Antibody mutations at the interface with an InsH transposase domain

The target is the transposase InsH N-terminal domain-containing protein from Eubacteriales: MYSIDNQLKIEDFIFPYGELNQNNRWVKLTKIIPWNKFEARYAQKFINNGRPLKPFRIVLGSLIIKQKLNYSDRDTVEAIAENPYLQYFIGLKEFQH

The starting antibody Fv, with heavy and light chains each numbered sequentially, is: VH: EVQLVESGPSLVKPSQTLSLTCSVTGDSRLTIGSNWIRKFPGNKLEFMGYIEVEGYTGYKPSLKSRISITRDTSKNQYFLQLNSVTAEDTATYYCARSLLSLIVFEIFIAYWGQGTSVTVSS VL: DIQMTQTTSSLSASLGDGITISCRASQDIKNDLNWYQQKPDGTVKLLIYYASNLASGVPSRFSGSGSGTDYSLTISNLEQEDIATYFCQQDYKQPFTFGGGTKLEIK

The predicted pose of the binder on its target:
Amino acid sequence: MYSIDNQLKIEDFIFPYGELNQNNRWVKLTKIIPWNKFEARYAQKFINNGRPLKPFRIVLGSLIIKQKLNYSDRDTVEAIAENPYLQYFIGLKEFQH
Amino acid sequence: EVQLVESGPSLVKPSQTLSLTCSVTGDSRLTIGSNWIRKFPGNKLEFMGYIEVEGYTGYKPSLKSRISITRDTSKNQYFLQLNSVTAEDTATYYCARSLLSLIVFEIFIAYWGQGTSVTVSS
Amino acid sequence: DIQMTQTTSSLSASLGDGITISCRASQDIKNDLNWYQQKPDGTVKLLIYYASNLASGVPSRFSGSGSGTDYSLTISNLEQEDIATYFCQQDYKQPFTFGGGTKLEIK
């Protein structure tokens, strides 16, 4: 049984440098996107019975960030590295340096 | 805007390998996969296979033993190789890109190249 | 493989008319049905995705409907630029498959 409805709440995201705002646009967007549905639909269409080598959430989240910010791949990676809200959005559980 | 252009030989001899390149210009930020599709004489379309955003490939079973799809992400290019071709492989070949819709959260083939005609003949 | 059937291979209609093109799948495809337009010059354009969603830049005179195994593309107020062949395509299950196409001519 595979349950992936357990979206981490922003207050449980580990960030050592201050408080994070629950009203941040990426926190709100995280709640709207049906991540589990997307993973299932992607697997149905592209990876029959296969398992992704890494969480599809990171791939999908990064693509959405790139589109919304109108960034290059390089700028997208850099933005995620600098921004705890983007790290939370792509499914990380704690801020990575 | 996103544009896809197929390139390669228009004539290939039987038993040889057909090699095609798809060059993509314009950035498609929600691309989930790249596909190869061919149209036979008589206007029948056949989905051949894909390479998806993580680099995994999937092929139509009838082609699996002789098809290979690869990419060079630094050049934004995708490649089709079809080995041991016969006259039945004569077709117009298209590359096409699968996108993710954020409106309905669905994945579908959205952009097609203009197609390249390939004849397999002695 | 899921077979997609477009029983009408050719249609002729007048400017300003409406037409409906049918597509049937050999099994329930859960609305995973797309419609494509191929112009005489060979260019292909997405019209409708997920049975009924209009693709970006496509005129609202195009619409899609249906569910289960039976799907339709409707074109209202036909224009000269609508001369094309129309294909349905399922993306429910690999390998993806296409209908045989319906060629539209304007008389």

All structures and outcomes described here are computational predictions, and none has been measured.

1. Heavy Tyr50 to Glu, in CDR-H2, makes predicted binding far weaker. The tyrosine lies against target Phe46 and hydrogen bonds to its backbone. The mutant cannot be placed reliably on the target, so its contacts are unknown, but a carboxylate is presumably a poor substitute for a ring beside a phenylalanine. The starting sequence remains the working design.

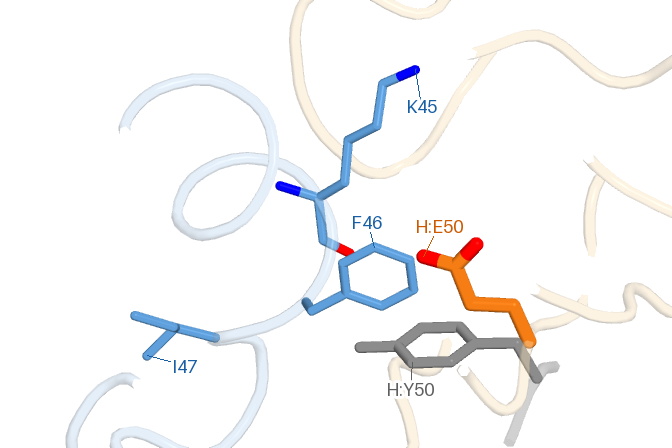
Heavy Tyr50 to Glu near target Lys45, Phe46 and Ile47, with the old side chain gray, the new one orange and target residues blue. In every panel, a dashed line is a polar contact in that particular model; some don't hold up in repeat predictions, and the text doesn't count them.

2. Heavy Phe105 to Ile, in CDR-H3, raises computed binding. The phenylalanine contacts target Ile33, Pro34 and Phe38, whereas isoleucine settles against Lys37 and Phe38. Heavy Leu102 now reaches Phe38 too, and light Asp32 hydrogen bonds to target Gln44, although heavy Leu30 and Ile32 lose touch with target Ile64 and Tyr42, respectively. The smaller side chain may let the loop sit better around Phe38. This mutant becomes the working design.

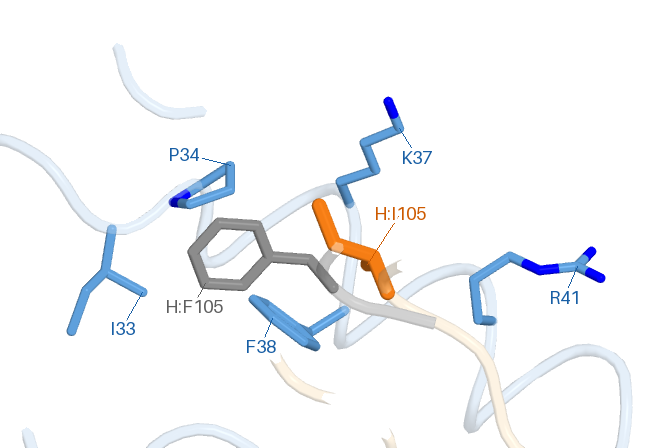
Heavy Phe105 to Ile with target Ile33, Pro34, Lys37, Phe38 and Arg41.

3. With heavy Val53 to Asn, in CDR-H2, the mutant underperforms in silico. Valine rests on target Val59, while asparagine only grazes Val59 and Leu63. A polar amide probably gains little on this hydrophobic helical surface, so Val53 stays.

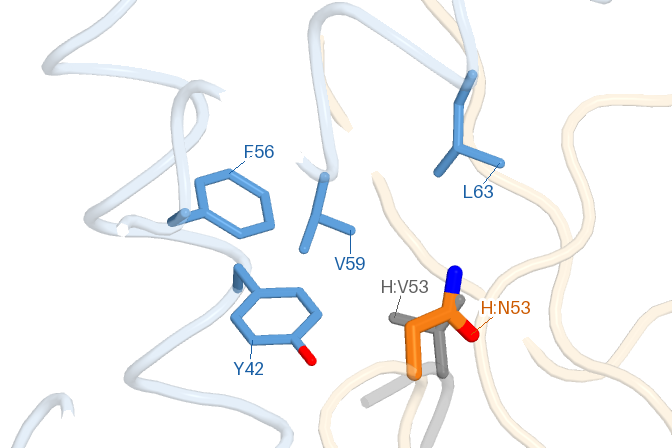
Heavy Val53 to Asn with target Tyr42, Phe56, Val59 and Leu63.

4. Heavy Ile105 to Val leaves predicted binding about the same. Valine keeps the contacts with target Lys37 and Phe38, and heavy Leu100 picks up target Leu60. Either branched aliphatic residue seems adequate here, and the working design keeps isoleucine.

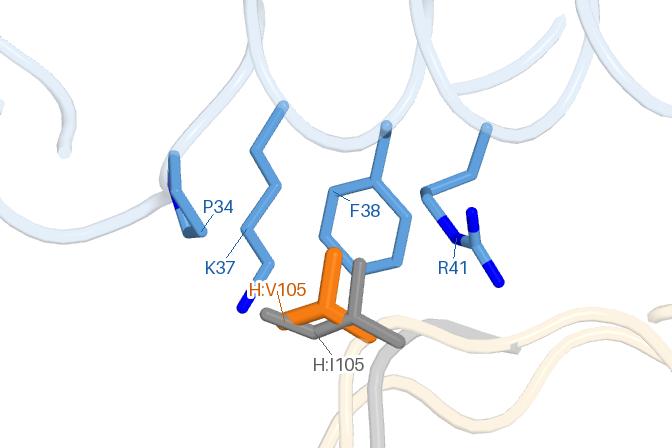
Heavy Ile105 to Val with target Pro34, Lys37, Phe38 and Arg41.

5. For heavy Leu102 to Asn, in CDR-H3, the predicted effect is strongly negative. Leucine spans target Phe38 and Ile64, which lie on separate helical stretches. Asparagine is similar in size but holds no lasting contact, and new packing by other heavy residues does not compensate. The site appears to need a nonpolar side chain, and the mutation is dropped.

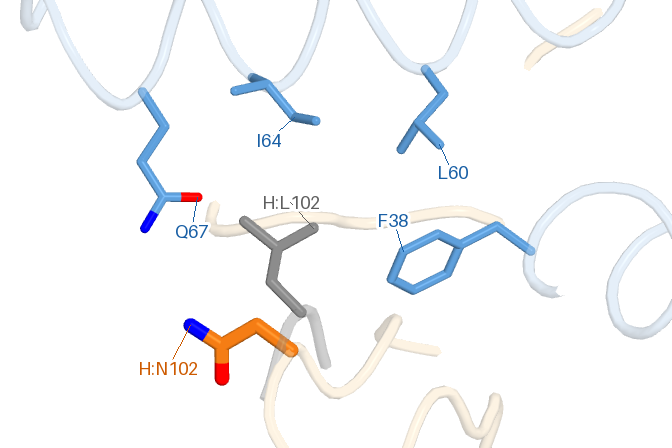
Heavy Leu102 to Asn with target Phe38, Leu60, Ile64 and Gln67.

6. Light Gln94 to Tyr, in CDR-L3, is inferior by the score. Glutamine hydrogen bonds to the backbone of target Lys45, while tyrosine finds no stable partner, and light Tyr92 also stops packing against target Gln44. The heavy chain makes new contacts, including a salt bridge from Asp27 to target Lys66, but these apparently do not offset the light chain's losses. Gln94 is retained.

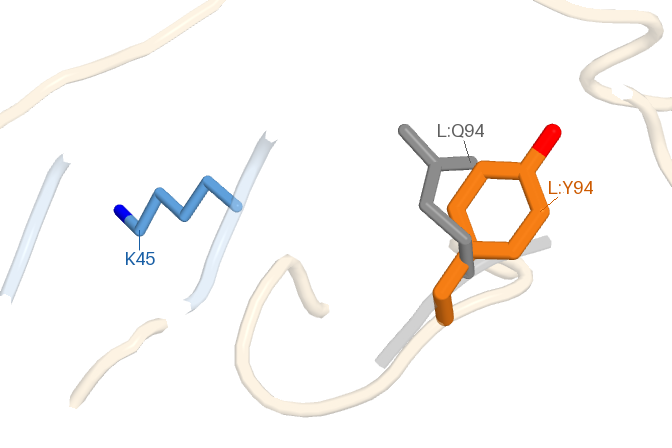
Light Gln94 to Tyr beside target Lys45.

7. Heavy Leu102 to Val lowers computed binding. Valine still meets target Phe38 but falls short of Ile64, and light Asp32 and Tyr92 give up contacts with target Gln44. The penalty is milder than with asparagine, which suggests that nonpolar character preserves part of the interaction and that leucine's length supplies the rest. Leucine stays.

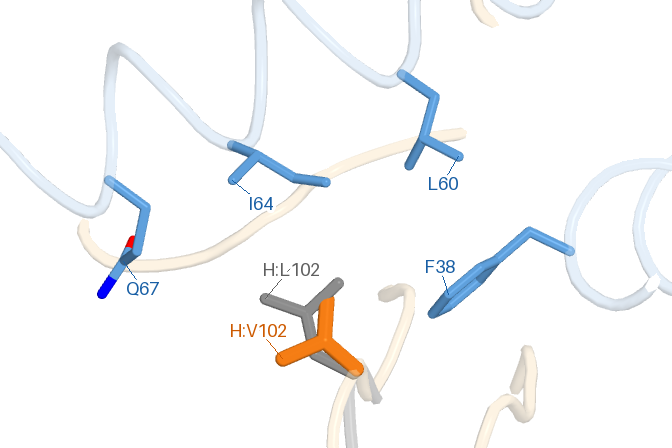
Heavy Leu102 to Val with target Phe38, Leu60, Ile64 and Gln67.

8. Changing heavy Ser101 to Val, in CDR-H3, gives weaker predicted binding. Both residues merely brush target Phe38, so direct contacts do not explain the result. Elsewhere, heavy Ile32 trades target Phe56 for Tyr42, heavy Ile105 and Ile107 gain contacts, and light Tyr92 loses packing on target Gln44. A branched side chain may disturb the loop's shape, and serine is kept.

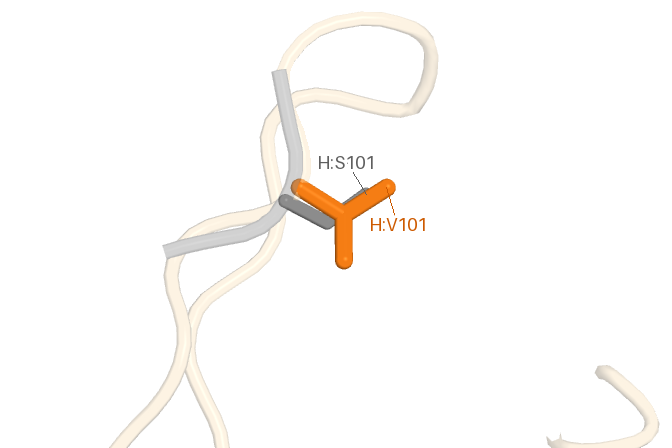
Heavy Ser101 to Val, with no target residue near enough to be drawn.

9. Heavy Glu106 to Asp, in CDR-H3, outperforms the working design in silico. Both acids form salt bridges with target Arg41 and Lys45, a helical turn apart, but aspartate does so on a shorter, less flexible arm, which may seat the antibody differently. Heavy Asp27 now pairs with target Lys66, heavy Glu54 hydrogen bonds to target Tyr42, and heavy Tyr50 shifts its hydrogen bond from the backbone of target Phe46 to that of Ile47. Light Tyr92 loses its packing on target Gln44. Asp106 is carried forward.

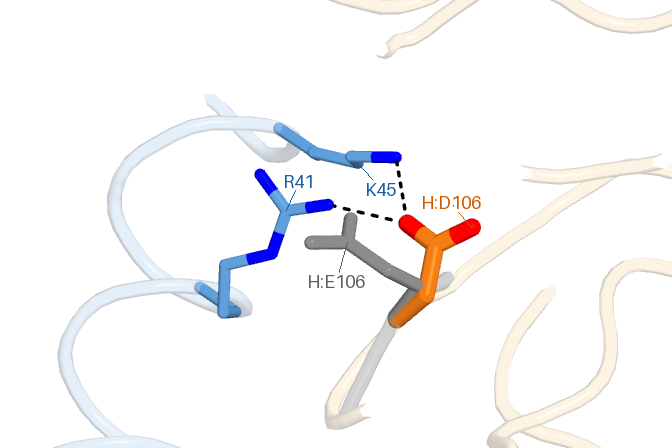
Heavy Glu106 to Asp with target Arg41 and Lys45.

10. Heavy Leu100 to Thr together with heavy Ser101 to Glu sends computed binding sharply down. In the working design, Leu100 lies against target Phe38 and Ser101 skims it, whereas the mutant yields no trustworthy arrangement of the complex. Removing a leucine and adding a charge near this hydrophobic patch could each be costly, but their effects cannot be separated. Neither is adopted.

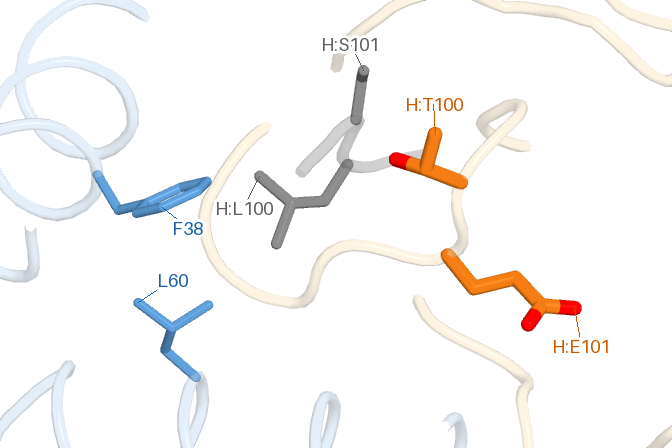
Heavy Leu100 to Thr and Ser101 to Glu, overlaid on the working design's pose, with target Phe38 and Leu60.

11. The mutant combining heavy Tyr50 to Ser and heavy Leu102 to Thr underperforms in silico. Serine hardly reaches target Phe46 and lacks the tyrosine's hydrogen bond to the Ile47 backbone. Threonine, like valine before it, keeps target Phe38 but loses Ile64. Both mutations remove hydrophobic contact, so either or both may be responsible, and the working design is unchanged.

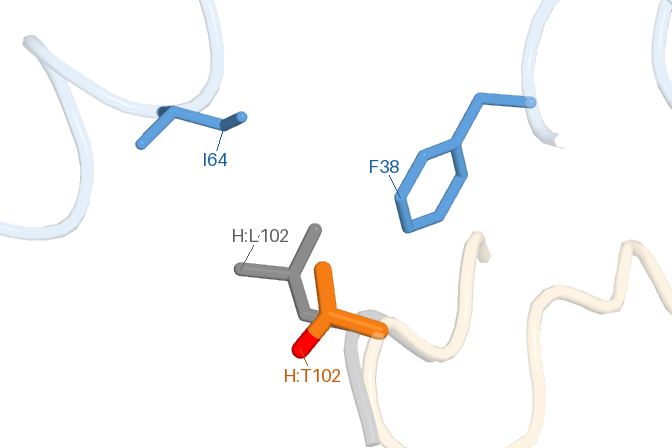
Heavy Leu102 to Thr with target Phe38 and Ile64.

12. For heavy Ile32 to Leu, in CDR-H1, paired with light Ala55 to Glu, in CDR-L2, the predicted effect is negative. Isoleucine contacts target Phe46 and Phe56, while leucine turns to Tyr42 and Leu63. Light position 55 makes no persistent contact as either residue, and light Asp32 loses its salt bridge to target Lys45. The altered heavy-chain packing is a plausible cause, though an indirect effect of the new charge cannot be excluded. Both mutations are discarded.

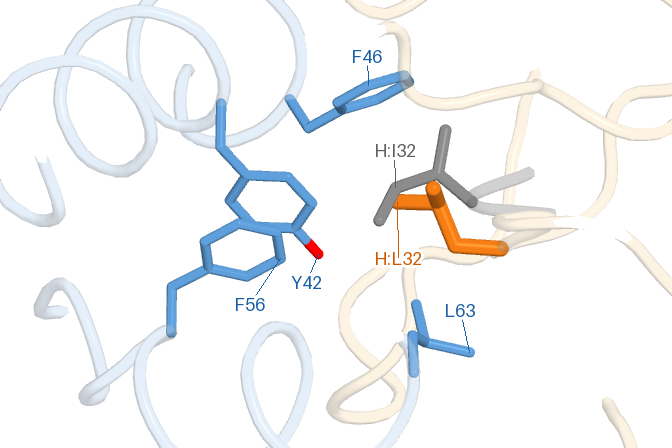
Heavy Ile32 to Leu with target Tyr42, Phe46, Phe56 and Leu63.

13. With heavy Gly33 to Ala, in CDR-H1, and heavy Glu54 to Met, in CDR-H2, predicted binding is stronger. Alanine's methyl group meets target Phe46, where glycine has no regular contact. Glu54 hydrogen bonds to target Tyr42 and touches Val59; methionine gives up that bond but packs against Tyr42, Pro55, Phe56 and Val59, a largely nonpolar setting that should suit it. Heavy Arg29 also gains a hydrogen bond to the backbone of target Tyr71, while coming close to the like charge of Lys66. The credit cannot be divided, and both mutations enter the working design.

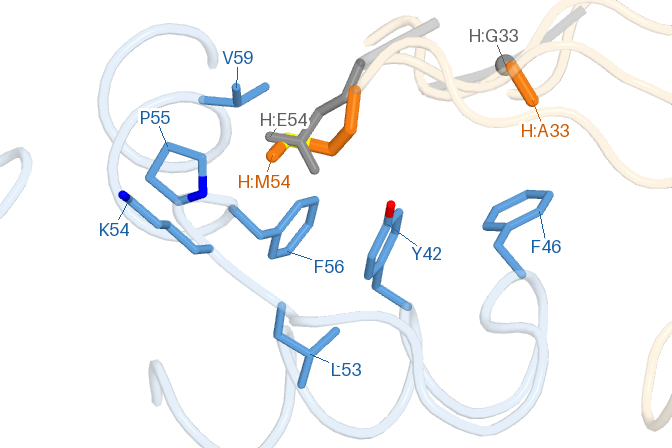
Heavy Gly33 to Ala and Glu54 to Met with target Tyr42, Phe46, Leu53, Lys54, Pro55, Phe56 and Val59.

14. Heavy Glu52 to Asp, in CDR-H2, is essentially neutral in silico. Aspartate keeps the hydrogen bond and packing with target Tyr42 but no longer touches Phe46, while heavy Ile32 gains contact with Tyr42. The bond to the tyrosine seems achievable with either length of acid, and Glu52 remains.

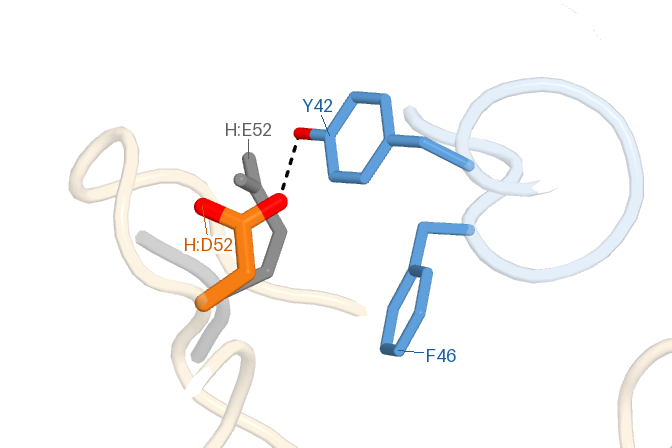
Heavy Glu52 to Asp with target Tyr42 and Phe46.

15. Heavy Ser101 to Ala produces no appreciable change in computed binding. Alanine, like serine, has only marginal contact with target Phe38. Taken with the valine mutant, this suggests that small size matters more here than the hydroxyl. The working design keeps serine.

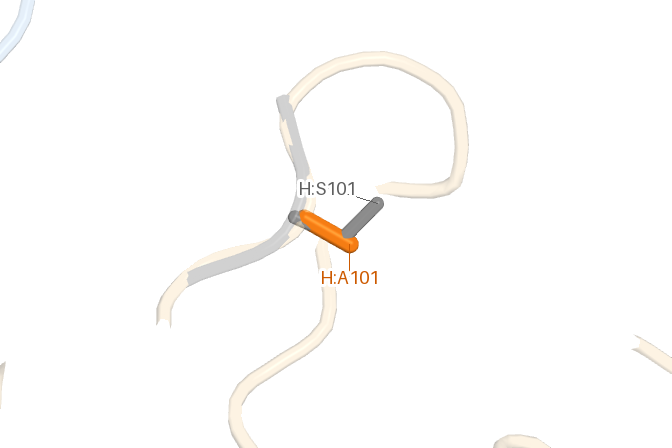
Heavy Ser101 to Ala, with no target residue within drawing range.

16. After heavy Thr31 to Gly, in CDR-H1, the mutant is about level with the working design by the score. Both residues sit at the fringe of target Leu63, so the threonine side chain probably contributes little. The mutation is not carried forward.

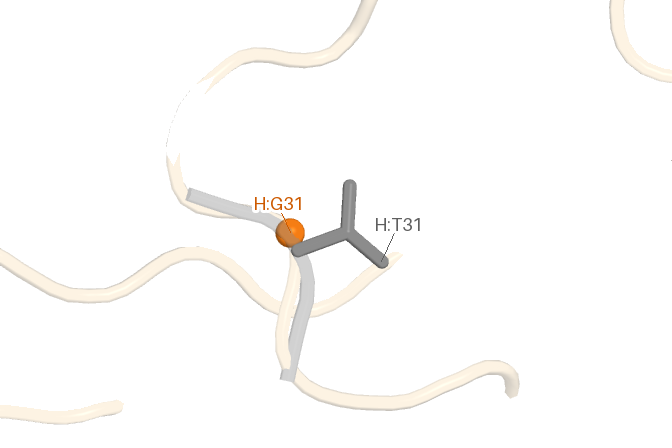
Heavy Thr31 to Gly, with no target residue close enough to show.

17. Heavy Val53 to Leu makes computed binding go down. Leucine actually touches more of the target, adding Tyr42 and Phe56 to Val59, but heavy Arg29 loses both its packing on target Lys66 and its hydrogen bond to the Tyr71 backbone. The extra bulk may displace CDR-H1. Since asparagine also fares poorly, this position seems to favor a residue that is both compact and nonpolar, and valine stays.

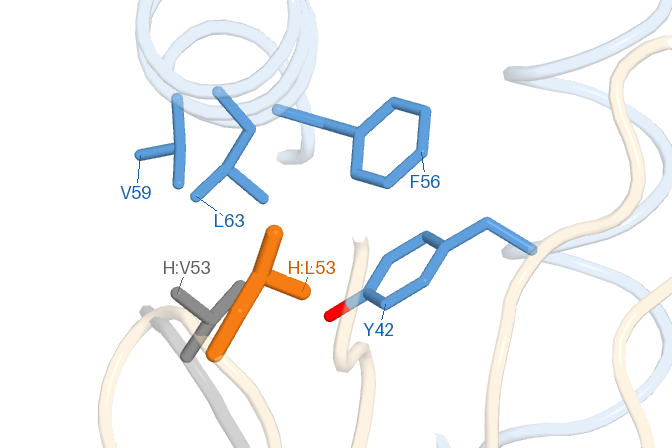
Heavy Val53 to Leu with target Tyr42, Phe56, Val59 and Leu63.

18. When heavy Ile32 to Leu accompanies heavy Val53 to Leu, predicted binding is much weaker. Leu32 abandons target Phe46 and scarcely reaches Leu63, Leu53 contacts only Val59, and heavy Arg29 loses its packing on target Asn70 and its bond to the Tyr71 backbone. The drop exceeds that for Leu53 alone, so Leu32 appears to add a cost of its own, at least in this combination. Neither mutation is kept.

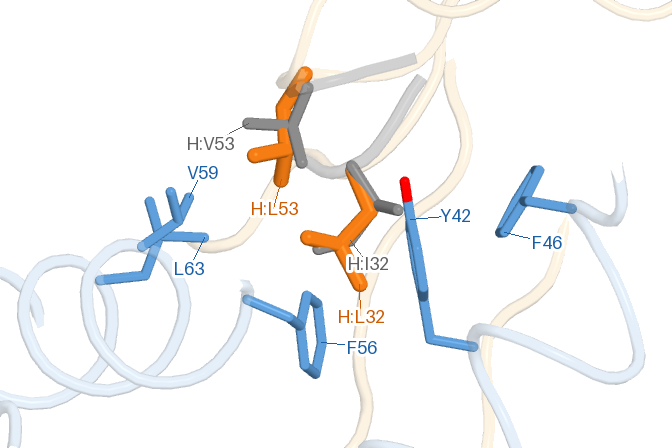
Heavy Ile32 to Leu and Val53 to Leu with target Tyr42, Phe46, Phe56, Val59 and Leu63.

The best design overall is mutant 13, which carries heavy Gly33 to Ala, Glu54 to Met, Phe105 to Ile and Glu106 to Asp. It far outperforms the starting antibody in silico, and its interface is modelled with confidence.

Its sequence is: VH: EVQLVESGPSLVKPSQTLSLTCSVTGDSRLTIASNWIRKFPGNKLEFMGYIEVMGYTGYKPSLKSRISITRDTSKNQYFLQLNSVTAEDTATYYCARSLLSLIVIDIFIAYWGQGTSVTVSS VL: DIQMTQTTSSLSASLGDGITISCRASQDIKNDLNWYQQKPDGTVKLLIYYASNLASGVPSRFSGSGSGTDYSLTISNLEQEDIATYFCQQDYKQPFTFGGGTKLEIK

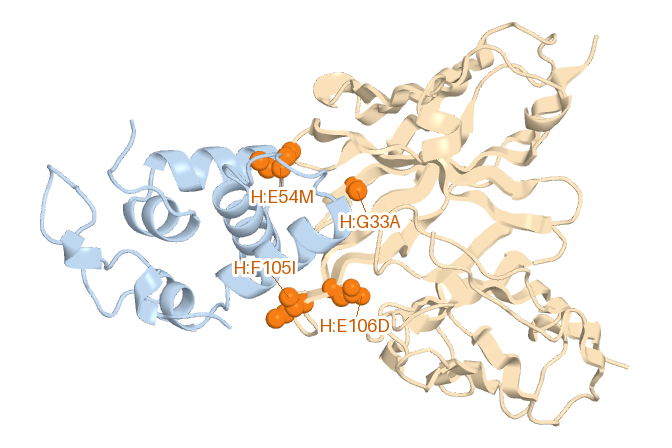
The final complex, with the target pale blue, the antibody pale orange and the side chains that differ from the start as orange spheres.

The predictions favor well-fitted hydrophobic side chains across the target's helices. Target Phe38 is covered by heavy Leu100, Leu102 and Ile105, with leucine at 102 long enough to reach Ile64 and either isoleucine or valine serving at 105. Target Phe46 is met by heavy Ile32, Ala33, Tyr50 and Ile107. The neighboring surface around target Val59 takes a compact valine at heavy 53 and accommodates methionine at 54, whose predicted benefit is seen only together with Ala33. Heavy Leu30 covers target Leu63 and Gln67.

Around this core, the models favor acids facing the target's basic residues: heavy Asp106 for Arg41 and Lys45, light Asp32 for Arg41, light Asp91 for Lys45 and heavy Asp27 for Lys66. Hydrogen bonds complete the interface, from an acid at heavy 52 to target Tyr42, from light Gln94 to the Lys45 backbone and from heavy Arg29 to the Lys66 and Tyr71 backbones.

The predictions argue against polar replacements at heavy 50, 53 and 102, a shorter side chain at heavy 102, a residue bulkier than serine at heavy 101, and tyrosine at light 94. They also disfavor leucine at heavy 53 and, in the combinations tried, at heavy 32, where a similar hydrophobic residue with a different shape appears to cost contacts that hold the loops against the target.